User: What surface of the target are we covering with this nanobody? The target is an N-acetyltransferase domain-containing protein from Bacteroidota.

Target sequence: MKEEFLTIPLVKNETDHQYEITIDGSKAFITYRENPAMITLLHTEVEPALQGNGASTAVIEKTLDAIEQSGKKLNPLCPLVVAYIKRHPEWKRIVTEQSKSLD

Starting nanobody: QVQLQESGGGLVQAGGSLRLSCAASGYTSSILAMGWYRQAPGKEREFVAAISRSGNTNYADSVKGRFTISRDNAKNTVYLQMNSLKPEDTAVYYCAAAPESRRFFTYWGQGTQVTVSS

Co-folded model of the target and the binder:
């Protein structure tokens, strides 16, 4: 992720069930479901002003780190998260056993 | 290994000011960003401000215009100037650092108490 994104906080929005970052009033976010053991990532969206600047990569990376720090496992249903993990297979360490066969 | 030590907390009346300091020691050349989080009793820890090694800053909306983060690169120290303090700013303030190896805030200080009386 770009260095300038390091200072941007990830927010876990529990009302709307999404992990989000906000940059100059525009959002990039990943919707989720959660149970005590697992977080399922469902859909990634980047508002138009942030498209093409790496914001989807930033929100995905920040979300994967937050899930790891929580001690929960990841069920990656979101296509952008699946594609990211294929490029960065080290993240399979937090993926549930049912999803570890990502191709 | 990085160690973080906060200082400068205390009791202040609403409308007053405090300046927090965080000194980093250890393998400080690996630090890409430093910042401040806070936690009030019964609440989740929340982001306050951060500054990258290149000088980029970010602030929580609740503190914009009142708080200023700055950095002394020679001392590996970050400062949080807190002006126009409100009772809602009462919390334990934690310094945090993001190393190259993780690119996220993974080193944390012990915290310093800030109490704003009305």
């Amino acid at each position: 992720m770009k260095e300038e994104f390091l200072t941007i906080p990830l927010v876990k929005n529990e009302t709307d069930h999404q992990y989000e970052i906000t940059i100059d009033g525009s959002k990039a976010f990943i919707t989720y479901r959660e149970n005590p053991a697992m977080i399922t990532l469902l859909h990634t969206e980047v508002e138009p002003a942030l498209q093409g600047n790496g914001a989807s990569t930033a929100v995905i990376e920040k979300t994967l780190d937050a899930i790891e720090q929580s001690g929960k496992k990841l069920n990656p249903l979101c296509p952008l998260v699946v594609a990211y993990i294929k490029r960065h297979p080290e993240w399979k360490r937090i993926v549930t056993e049912q999803s570890k066969s990502l191709d | 290994q990085v160690q973080l030590q906060e200082s400068g907390g205390g009791l202040v009346q609403a409308g007053g000011s405090l300046r927090l300091s965080c000194a980093a020691s250890g393998y400080t050349s690996s630090i890409l960003a430093m910042g401040w989080y806070r936690q009030a009793p019964g609440k989740e820890r929340e982001f306050v401000a951060a500054i990258s090694r290149s000088g980029n800053t970010n602030y929580a909306d609740s503190v914009k215009g009142r708080f200023t983060i700055s950095r002394d690169n020679a001392k590996n120290t970050v400062y949080l100037q807190m002006n126009s303090l409100k009772p809602e700013d009462t919390a334990v303030y934690y310094c945090a650092a993001a190393p190259e190896s993780r690119r996220f805030f993974t080193y944390w200080g012990q915290g310093t108490q800030v109490t704003v009386s009305s």

Model: The surface spans the target's N-terminal helix, the loop after it, and nearby helices. All structures and binding outcomes here come from computation rather than measurement. Numbering runs sequentially along each chain, without an antibody scheme.

User: What does histidine in place of Ala50, in the binder's CDR2, do?

Model: The starting nanobody has no reliable placement on the target, so none of its contacts can be assigned. Predicted affinity falls with this edit. The candidate is also unplaced, leaving the cause unclear, and the start remains the working design.

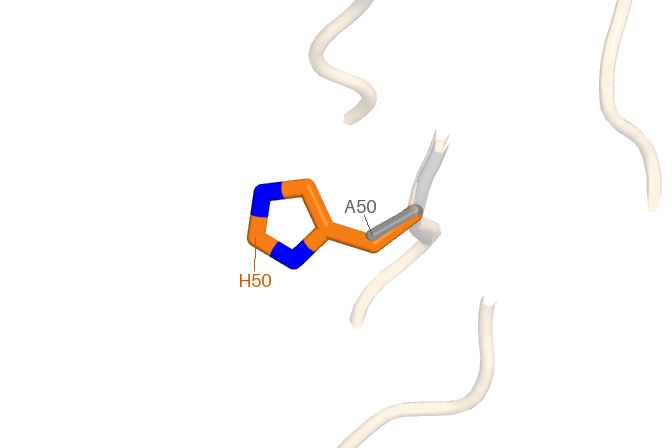
Histidine in place of Ala50, with the old side chain gray and the new one orange; target residues, blue in close-ups, are too distant to draw here. The close-ups each come from a single predicted structure, whose polar contacts are dashed; some don't hold up in repeat predictions, and the text doesn't count them.

User: And aspartate in place of Asn56, with phenylalanine in place of Arg102?

Model: These sit in CDR2 and CDR3 respectively, with no known partners. The pair gives a predicted loss, and no dependable contacts explain it.

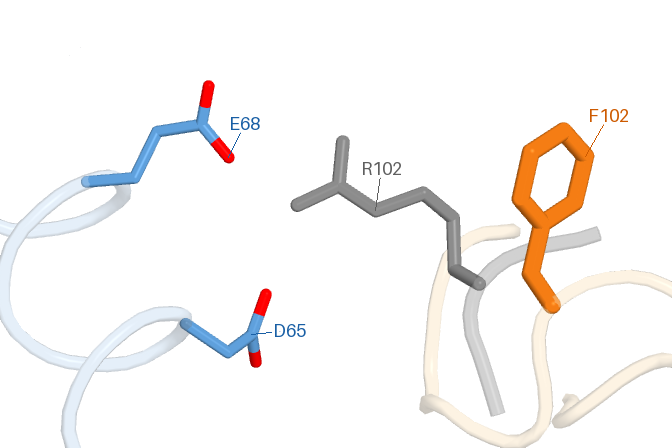
Phenylalanine in place of Arg102, with target Asp65 and Glu68.

User: What about tyrosine in place of Asn58?

Model: What this CDR2 asparagine touches is unknown. Predicted binding is weaker with tyrosine, and the placement stays too uncertain to say why.

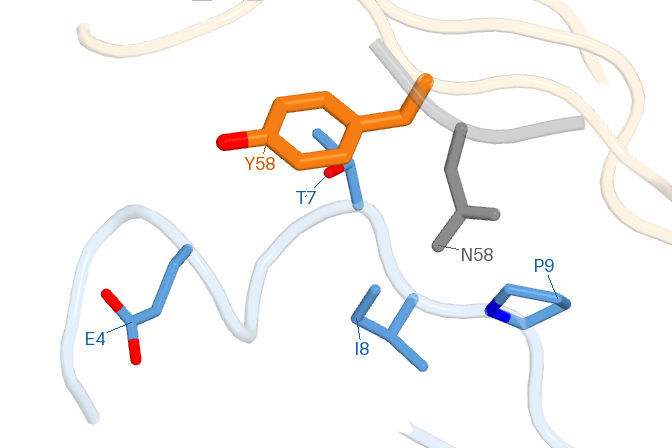
Tyrosine in place of Asn58, with target Glu4, Thr7, Ile8 and Pro9.

User: Suppose that tyrosine comes with threonine in place of Asn56?

Model: Neither asparagine has an assigned partner. This combination is also expected to reduce affinity relative to the start, again without a clear binding geometry.

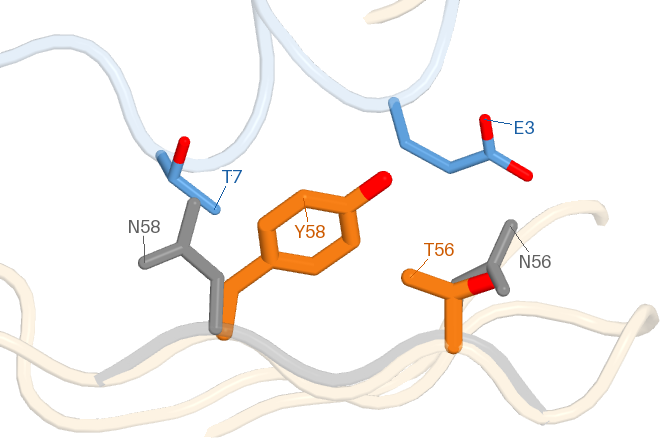
Tyrosine in place of Asn58 and threonine in place of Asn56, with target Glu3 and Thr7.

User: How about phenylalanine in place of Leu32 and tyrosine in place of Ser54?

Model: The CDR1 leucine and CDR2 serine have no established contacts. Predicted affinity falls, and the added rings leave the nanobody's position unresolved.

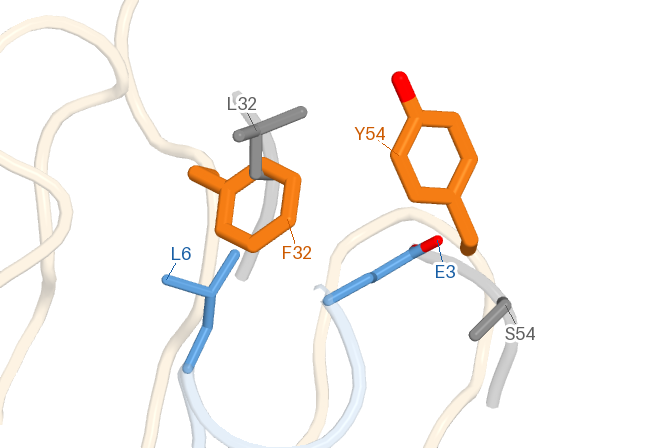
Phenylalanine in place of Leu32 and tyrosine in place of Ser54, with target Glu3 and Leu6.

User: And leucine in place of Asn58, with tyrosine in place of Arg102?

Model: The original partners are again undefined. There is a predicted loss, which cannot be pinned on either edit.

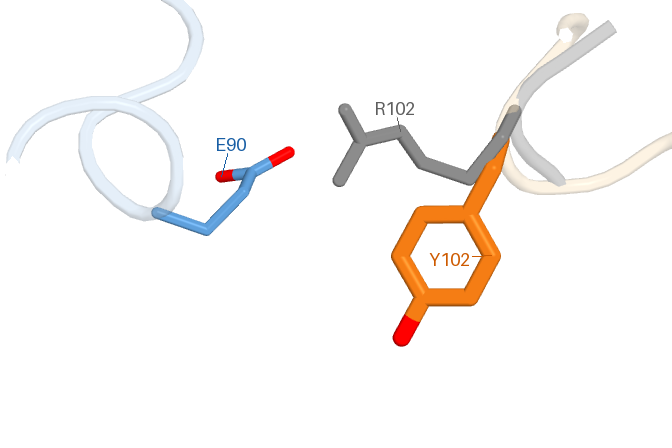
Tyrosine in place of Arg102, with target Glu90.

User: What of glutamine in place of Ile51 and phenylalanine in place of Ser52?

Model: These CDR2 neighbours have no known contacts either. Predicted binding is weaker, with no trustworthy structure to interpret. The working design is still the start.

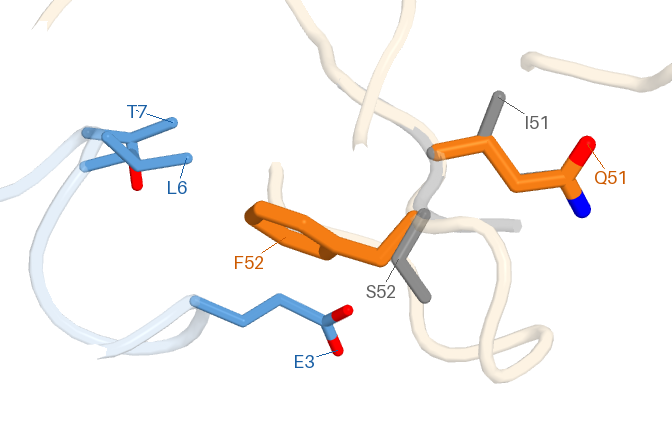
Glutamine in place of Ile51 and phenylalanine in place of Ser52, with target Glu3, Leu6 and Thr7.

User: What happens with tyrosine in place of both Arg102 and Phe104?

Model: Both CDR3 residues begin without defined partners. Predicted affinity is essentially unchanged. Binder Tyr104 rests against target Trp91, while Tyr102 finds no lasting contact. That aromatic contact apparently brings no net benefit in this pairing, and neither edit is kept.

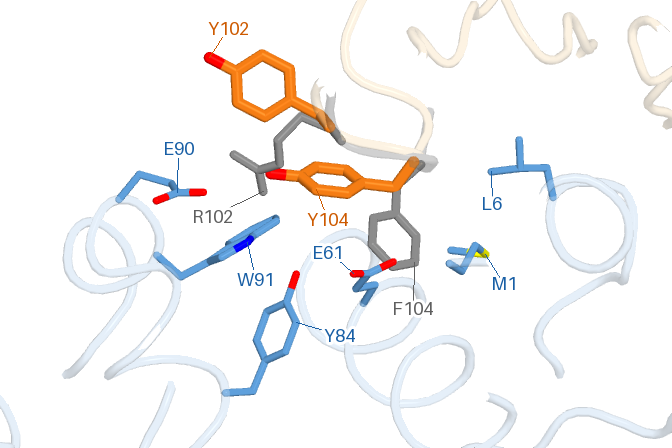
Tyrosine in place of Arg102 and Phe104, with target residues including Met1, Glu61 and Trp91.

User: And threonine in place of Ser52, with isoleucine in place of Asn56?

Model: Neither CDR2 residue has assigned contacts beforehand. Predicted affinity rises, and both edits enter the working design. Thr52 hydrogen-bonds to target Glu3 and lies against it, while Ile56 covers target Glu3 and Glu4. Glutamate has a nonpolar stem beneath its charged tip, so a hydroxyl plus extra hydrocarbon plausibly suits this patch, though neither edit can be credited alone.

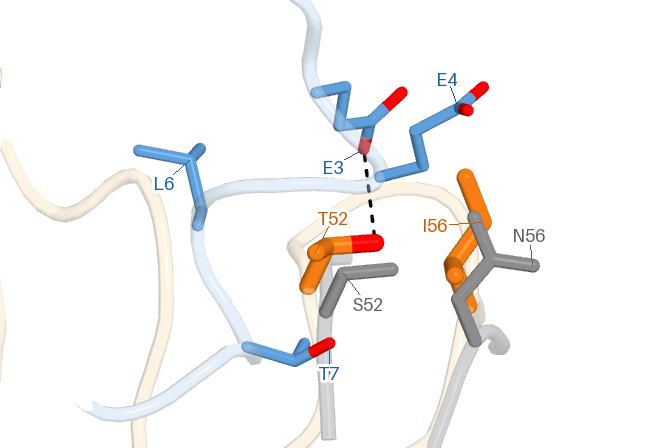
Threonine in place of Ser52 and isoleucine in place of Asn56, with target Glu3, Glu4, Leu6 and Thr7.

User: What does aspartate in place of Asn58 do?

Model: In the working design, Asn58 sits against target Thr7 and hydrogen-bonds to its backbone. The edit brings a large predicted loss, and the placement becomes uncertain. Aspartate has nearly the same shape, but its charged side chain cannot donate a hydrogen bond, suggesting that the amide matters. The earlier tyrosine and leucine lack that amide too.

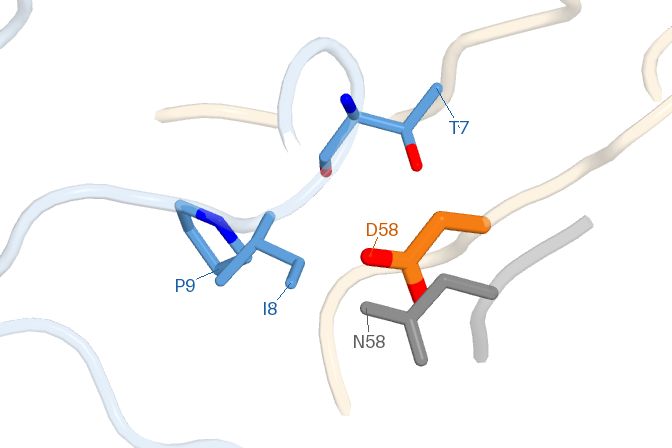
Aspartate in place of Asn58, with target Thr7, Ile8 and Pro9.

User: How about glycine in place of Arg102 and isoleucine in place of Thr106?

Model: Arg102 forms salt bridges with target Asp65 and Glu68, although it lies near the like-charged target Arg93. Thr106, also in CDR3, grazes target Gln69. Predicted binding is weaker, and the candidate has no settled position. Losing the salt bridges may contribute, but the edits are not separated.

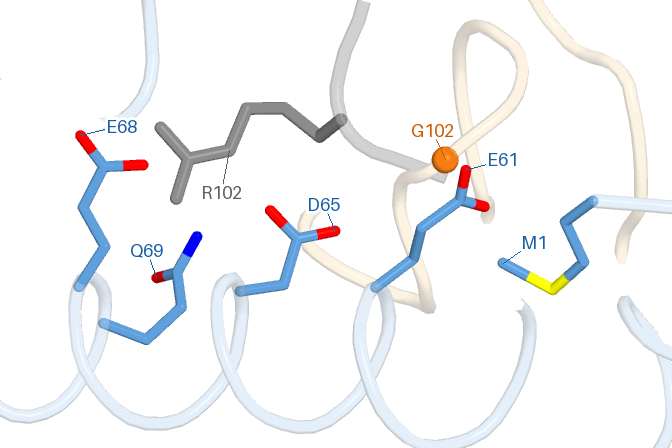
Glycine in place of Arg102, with target residues including Asp65, Glu68 and Gln69.

User: And asparagine in place of Phe104?

Model: The phenylalanine ring lies against target Asp65. Predicted affinity rises sharply, and the edit is kept. Asn104 hydrogen-bonds to target Asp65 and to the backbone of target Lys62, also nestling against that lysine. A small amide probably suits these polar groups better than a hydrophobic ring does.

Elsewhere, binder Asn58, Arg102 and Arg103 gain contacts with target Ile8, Gln69 and Met1, respectively, and Arg102 is no longer close to target Arg93.

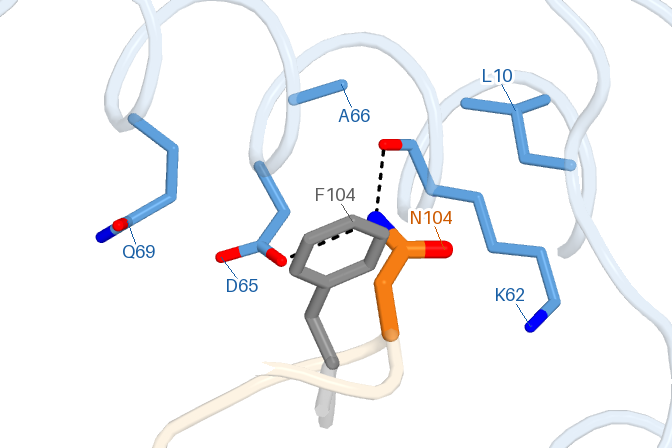
Asparagine in place of Phe104, with target residues including Lys62, Asp65 and Ala66.

User: What about histidine in place of Arg102 and proline in place of Asn104?

Model: Arg102 now has a salt bridge to target Asp65 and a hydrogen bond to target Gln69, while Asn104 has the bonds just described. The pair is expected to reduce affinity greatly. His102 touches target Glu61, and Pro104 touches target Lys62 and Asp65, but neither retains those polar bonds, which likely explains the drop. Binder Arg103 gains a salt bridge to target Asp65 but stops resting on target Met1 and Glu61.

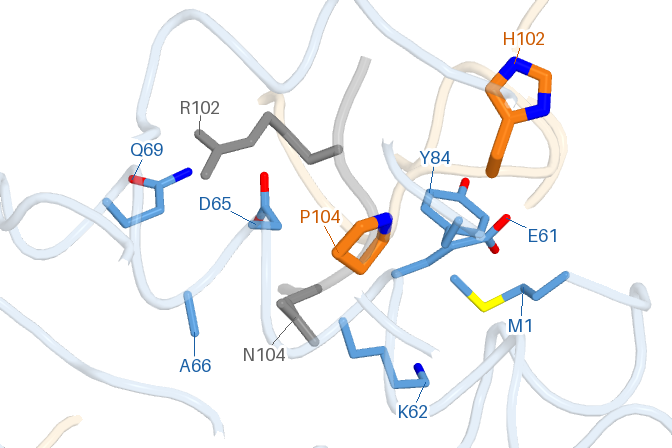
Histidine in place of Arg102 and proline in place of Asn104, with target residues including Glu61, Lys62 and Asp65.

User: And leucine in place of Arg102, alone?

Model: The arginine engages target Asp65 and Gln69. Predicted binding is much weaker without it, and the nanobody cannot be placed reliably. Leucine offers neither charge nor side-chain hydrogen bonds, so these appear important in this arrangement, even though the unplaced start tolerates the double-tyrosine edit.

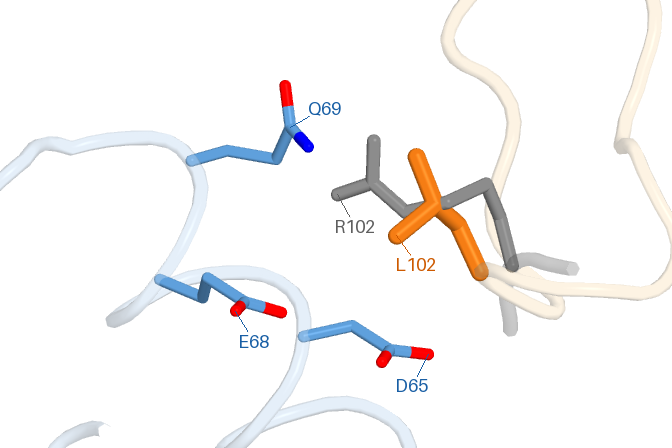
Leucine in place of Arg102, with target Asp65, Glu68 and Gln69.

User: What does threonine in place of Phe105 do?

Model: This CDR3 ring only brushes target Leu6. Predicted affinity falls. The nanobody shifts, and its Thr105, Thr106 and Trp108 hydrogen-bond to target Glu68, Asp65 and Gln69, respectively, while its Arg102 loses the salt bridge. The ring may help position the loop despite making little contact itself.

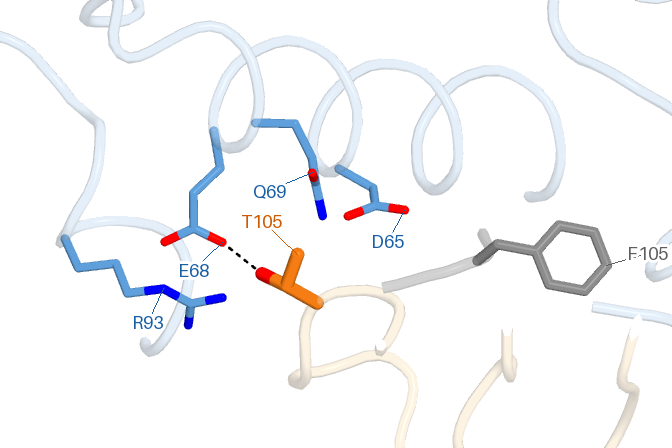
Threonine in place of Phe105, with target Asp65, Glu68, Gln69 and Arg93.

User: How about tyrosine in place of Leu32 and leucine in place of Ile56?

Model: Leu32 meets target Leu6, and Ile56 lies across target Glu3 and Glu4. The predicted loss is large. Both replacements touch the same partners as before, so the contacts explain neither the drop nor which edit causes it.

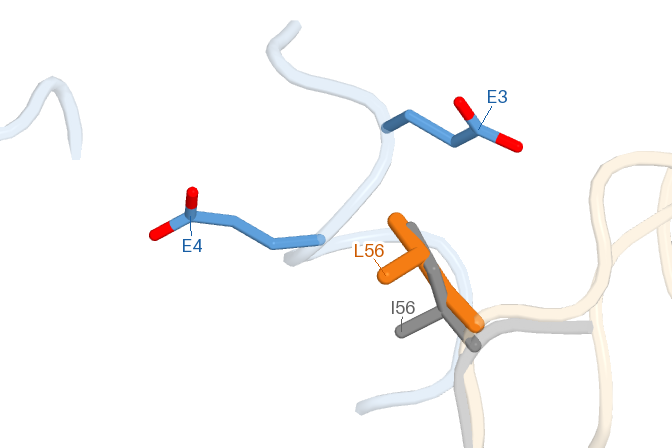
Leucine in place of Ile56, with target Glu3 and Glu4.

User: And aspartate in place of Ser54, with alanine in place of Asn104?

Model: Ser54 hydrogen-bonds to target Glu3 through both backbone and side chain, and Asn104 bonds to target Lys62 and Asp65. Predicted affinity falls steeply, leaving no dependable placement. Aspartate could repel the glutamate, and alanine removes the bonding amide; either or both may be responsible.

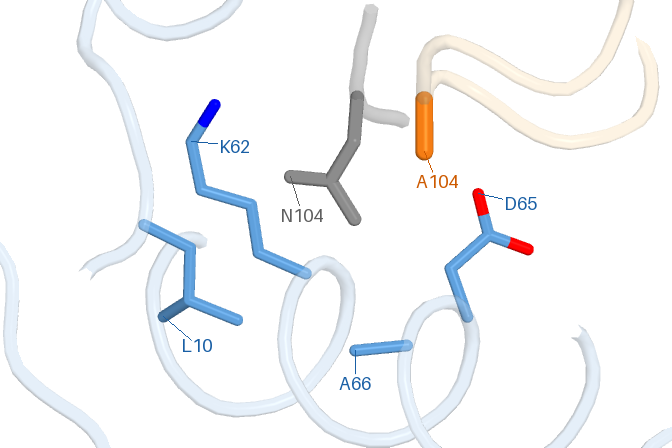
Alanine in place of Asn104, with target Leu10, Lys62, Asp65 and Ala66.

User: What of threonine in place of Ala98 and phenylalanine in place of Arg103?

Model: In CDR3, Ala98 has no consistent partner. Arg103 lies against target Met1, Glu61, Lys62 and Asp65, with a salt bridge to Glu61 and hydrogen bonds from its backbone to Lys62 and Asp65. The candidate gives a large predicted gain and becomes the working design.

Phe103 gives up the salt bridge, keeps the other contacts and reaches target Trp91. Thr98 just grazes target Leu6, and the backbone of binder Asn104 gains a hydrogen bond to target Asp65. A ring beside methionine and tryptophan is a plausible source of the gain, but the two edits are not isolated.

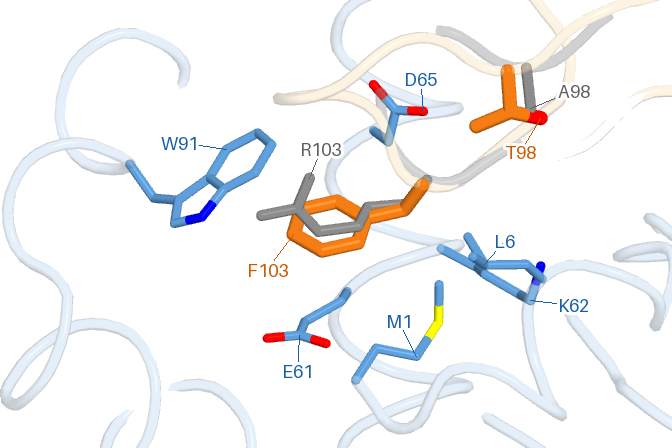
Threonine in place of Ala98 and phenylalanine in place of Arg103, with target residues including Met1, Leu6, Glu61 and Trp91.

User: And lysine in place of Thr98?

Model: The threonine has only that light contact with target Leu6. Lysine is expected to reduce affinity, so Thr98 stays. Lys98 presses against the leucine but brings positive charge near target Lys62, and repulsion may outweigh the added contact. Binder Ser54 also loses its backbone bond to target Glu3, and binder Ile56 leaves target Glu4.

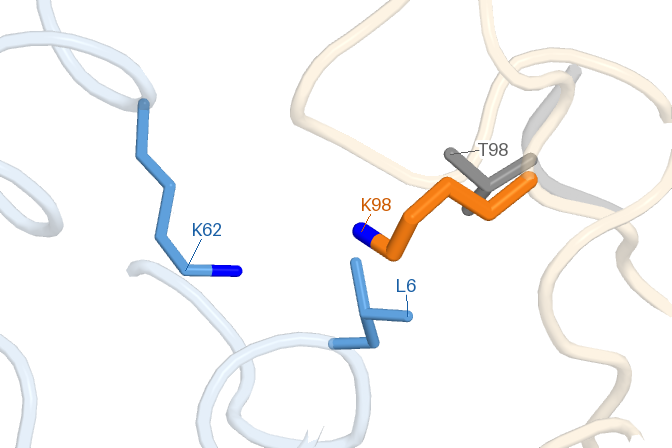
Lysine in place of Thr98, with target Leu6 and Lys62.

User: Which design is best overall?

Model: It is the one carrying Thr52, Ile56, Thr98, Phe103 and Asn104. Its predicted binding is much stronger than the start's, and its interface is modelled with confidence.

Final nanobody: QVQLQESGGGLVQAGGSLRLSCAASGYTSSILAMGWYRQAPGKEREFVAAITRSGITNYADSVKGRFTISRDNAKNTVYLQMNSLKPEDTAVYYCAATPESRFNFTYWGQGTQVTVSS

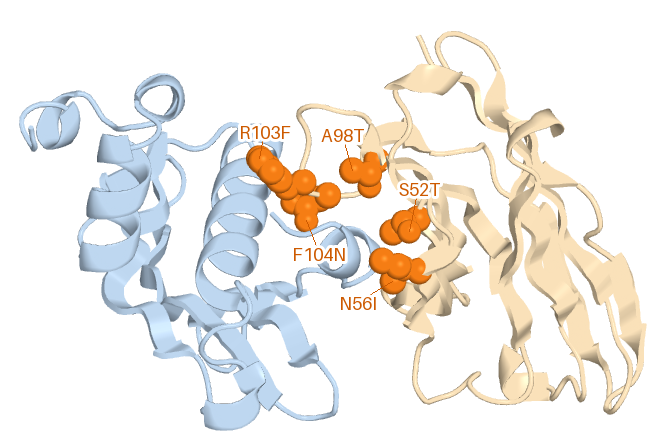
The final complex, with the target pale blue, the binder pale orange and side chains that differ from the start as orange spheres.

User: What does this target want from a binder?

Model: At the target's N-terminus, the predictions favor hydroxyls at binder positions 52 and 54 for target Glu3, isoleucine at 56 across target Glu3 and Glu4, and a neutral amide at 58 for the backbone of target Thr7. Binder Leu32, Ala50 and framework Phe47 add nonpolar contact with target Leu6, Thr7 and Pro9, respectively.

Along the helix bearing target Asp65, they favor three different chemistries in the binder's CDR3: arginine at 102 for the salt bridge, phenylalanine at 103 reaching target Met1 and Trp91 (introduced together with Thr98), and asparagine at 104 for hydrogen bonds. Binder Phe105 seems worth keeping as support.

In the binder, they disfavor aspartate or tyrosine at 58, histidine at 50, lysine at 98, and stripping the polar groups from 102 or 104. Aspartate at 54, tyrosine at 32 and leucine at 56 are also suspect, though their predicted losses come only from paired edits.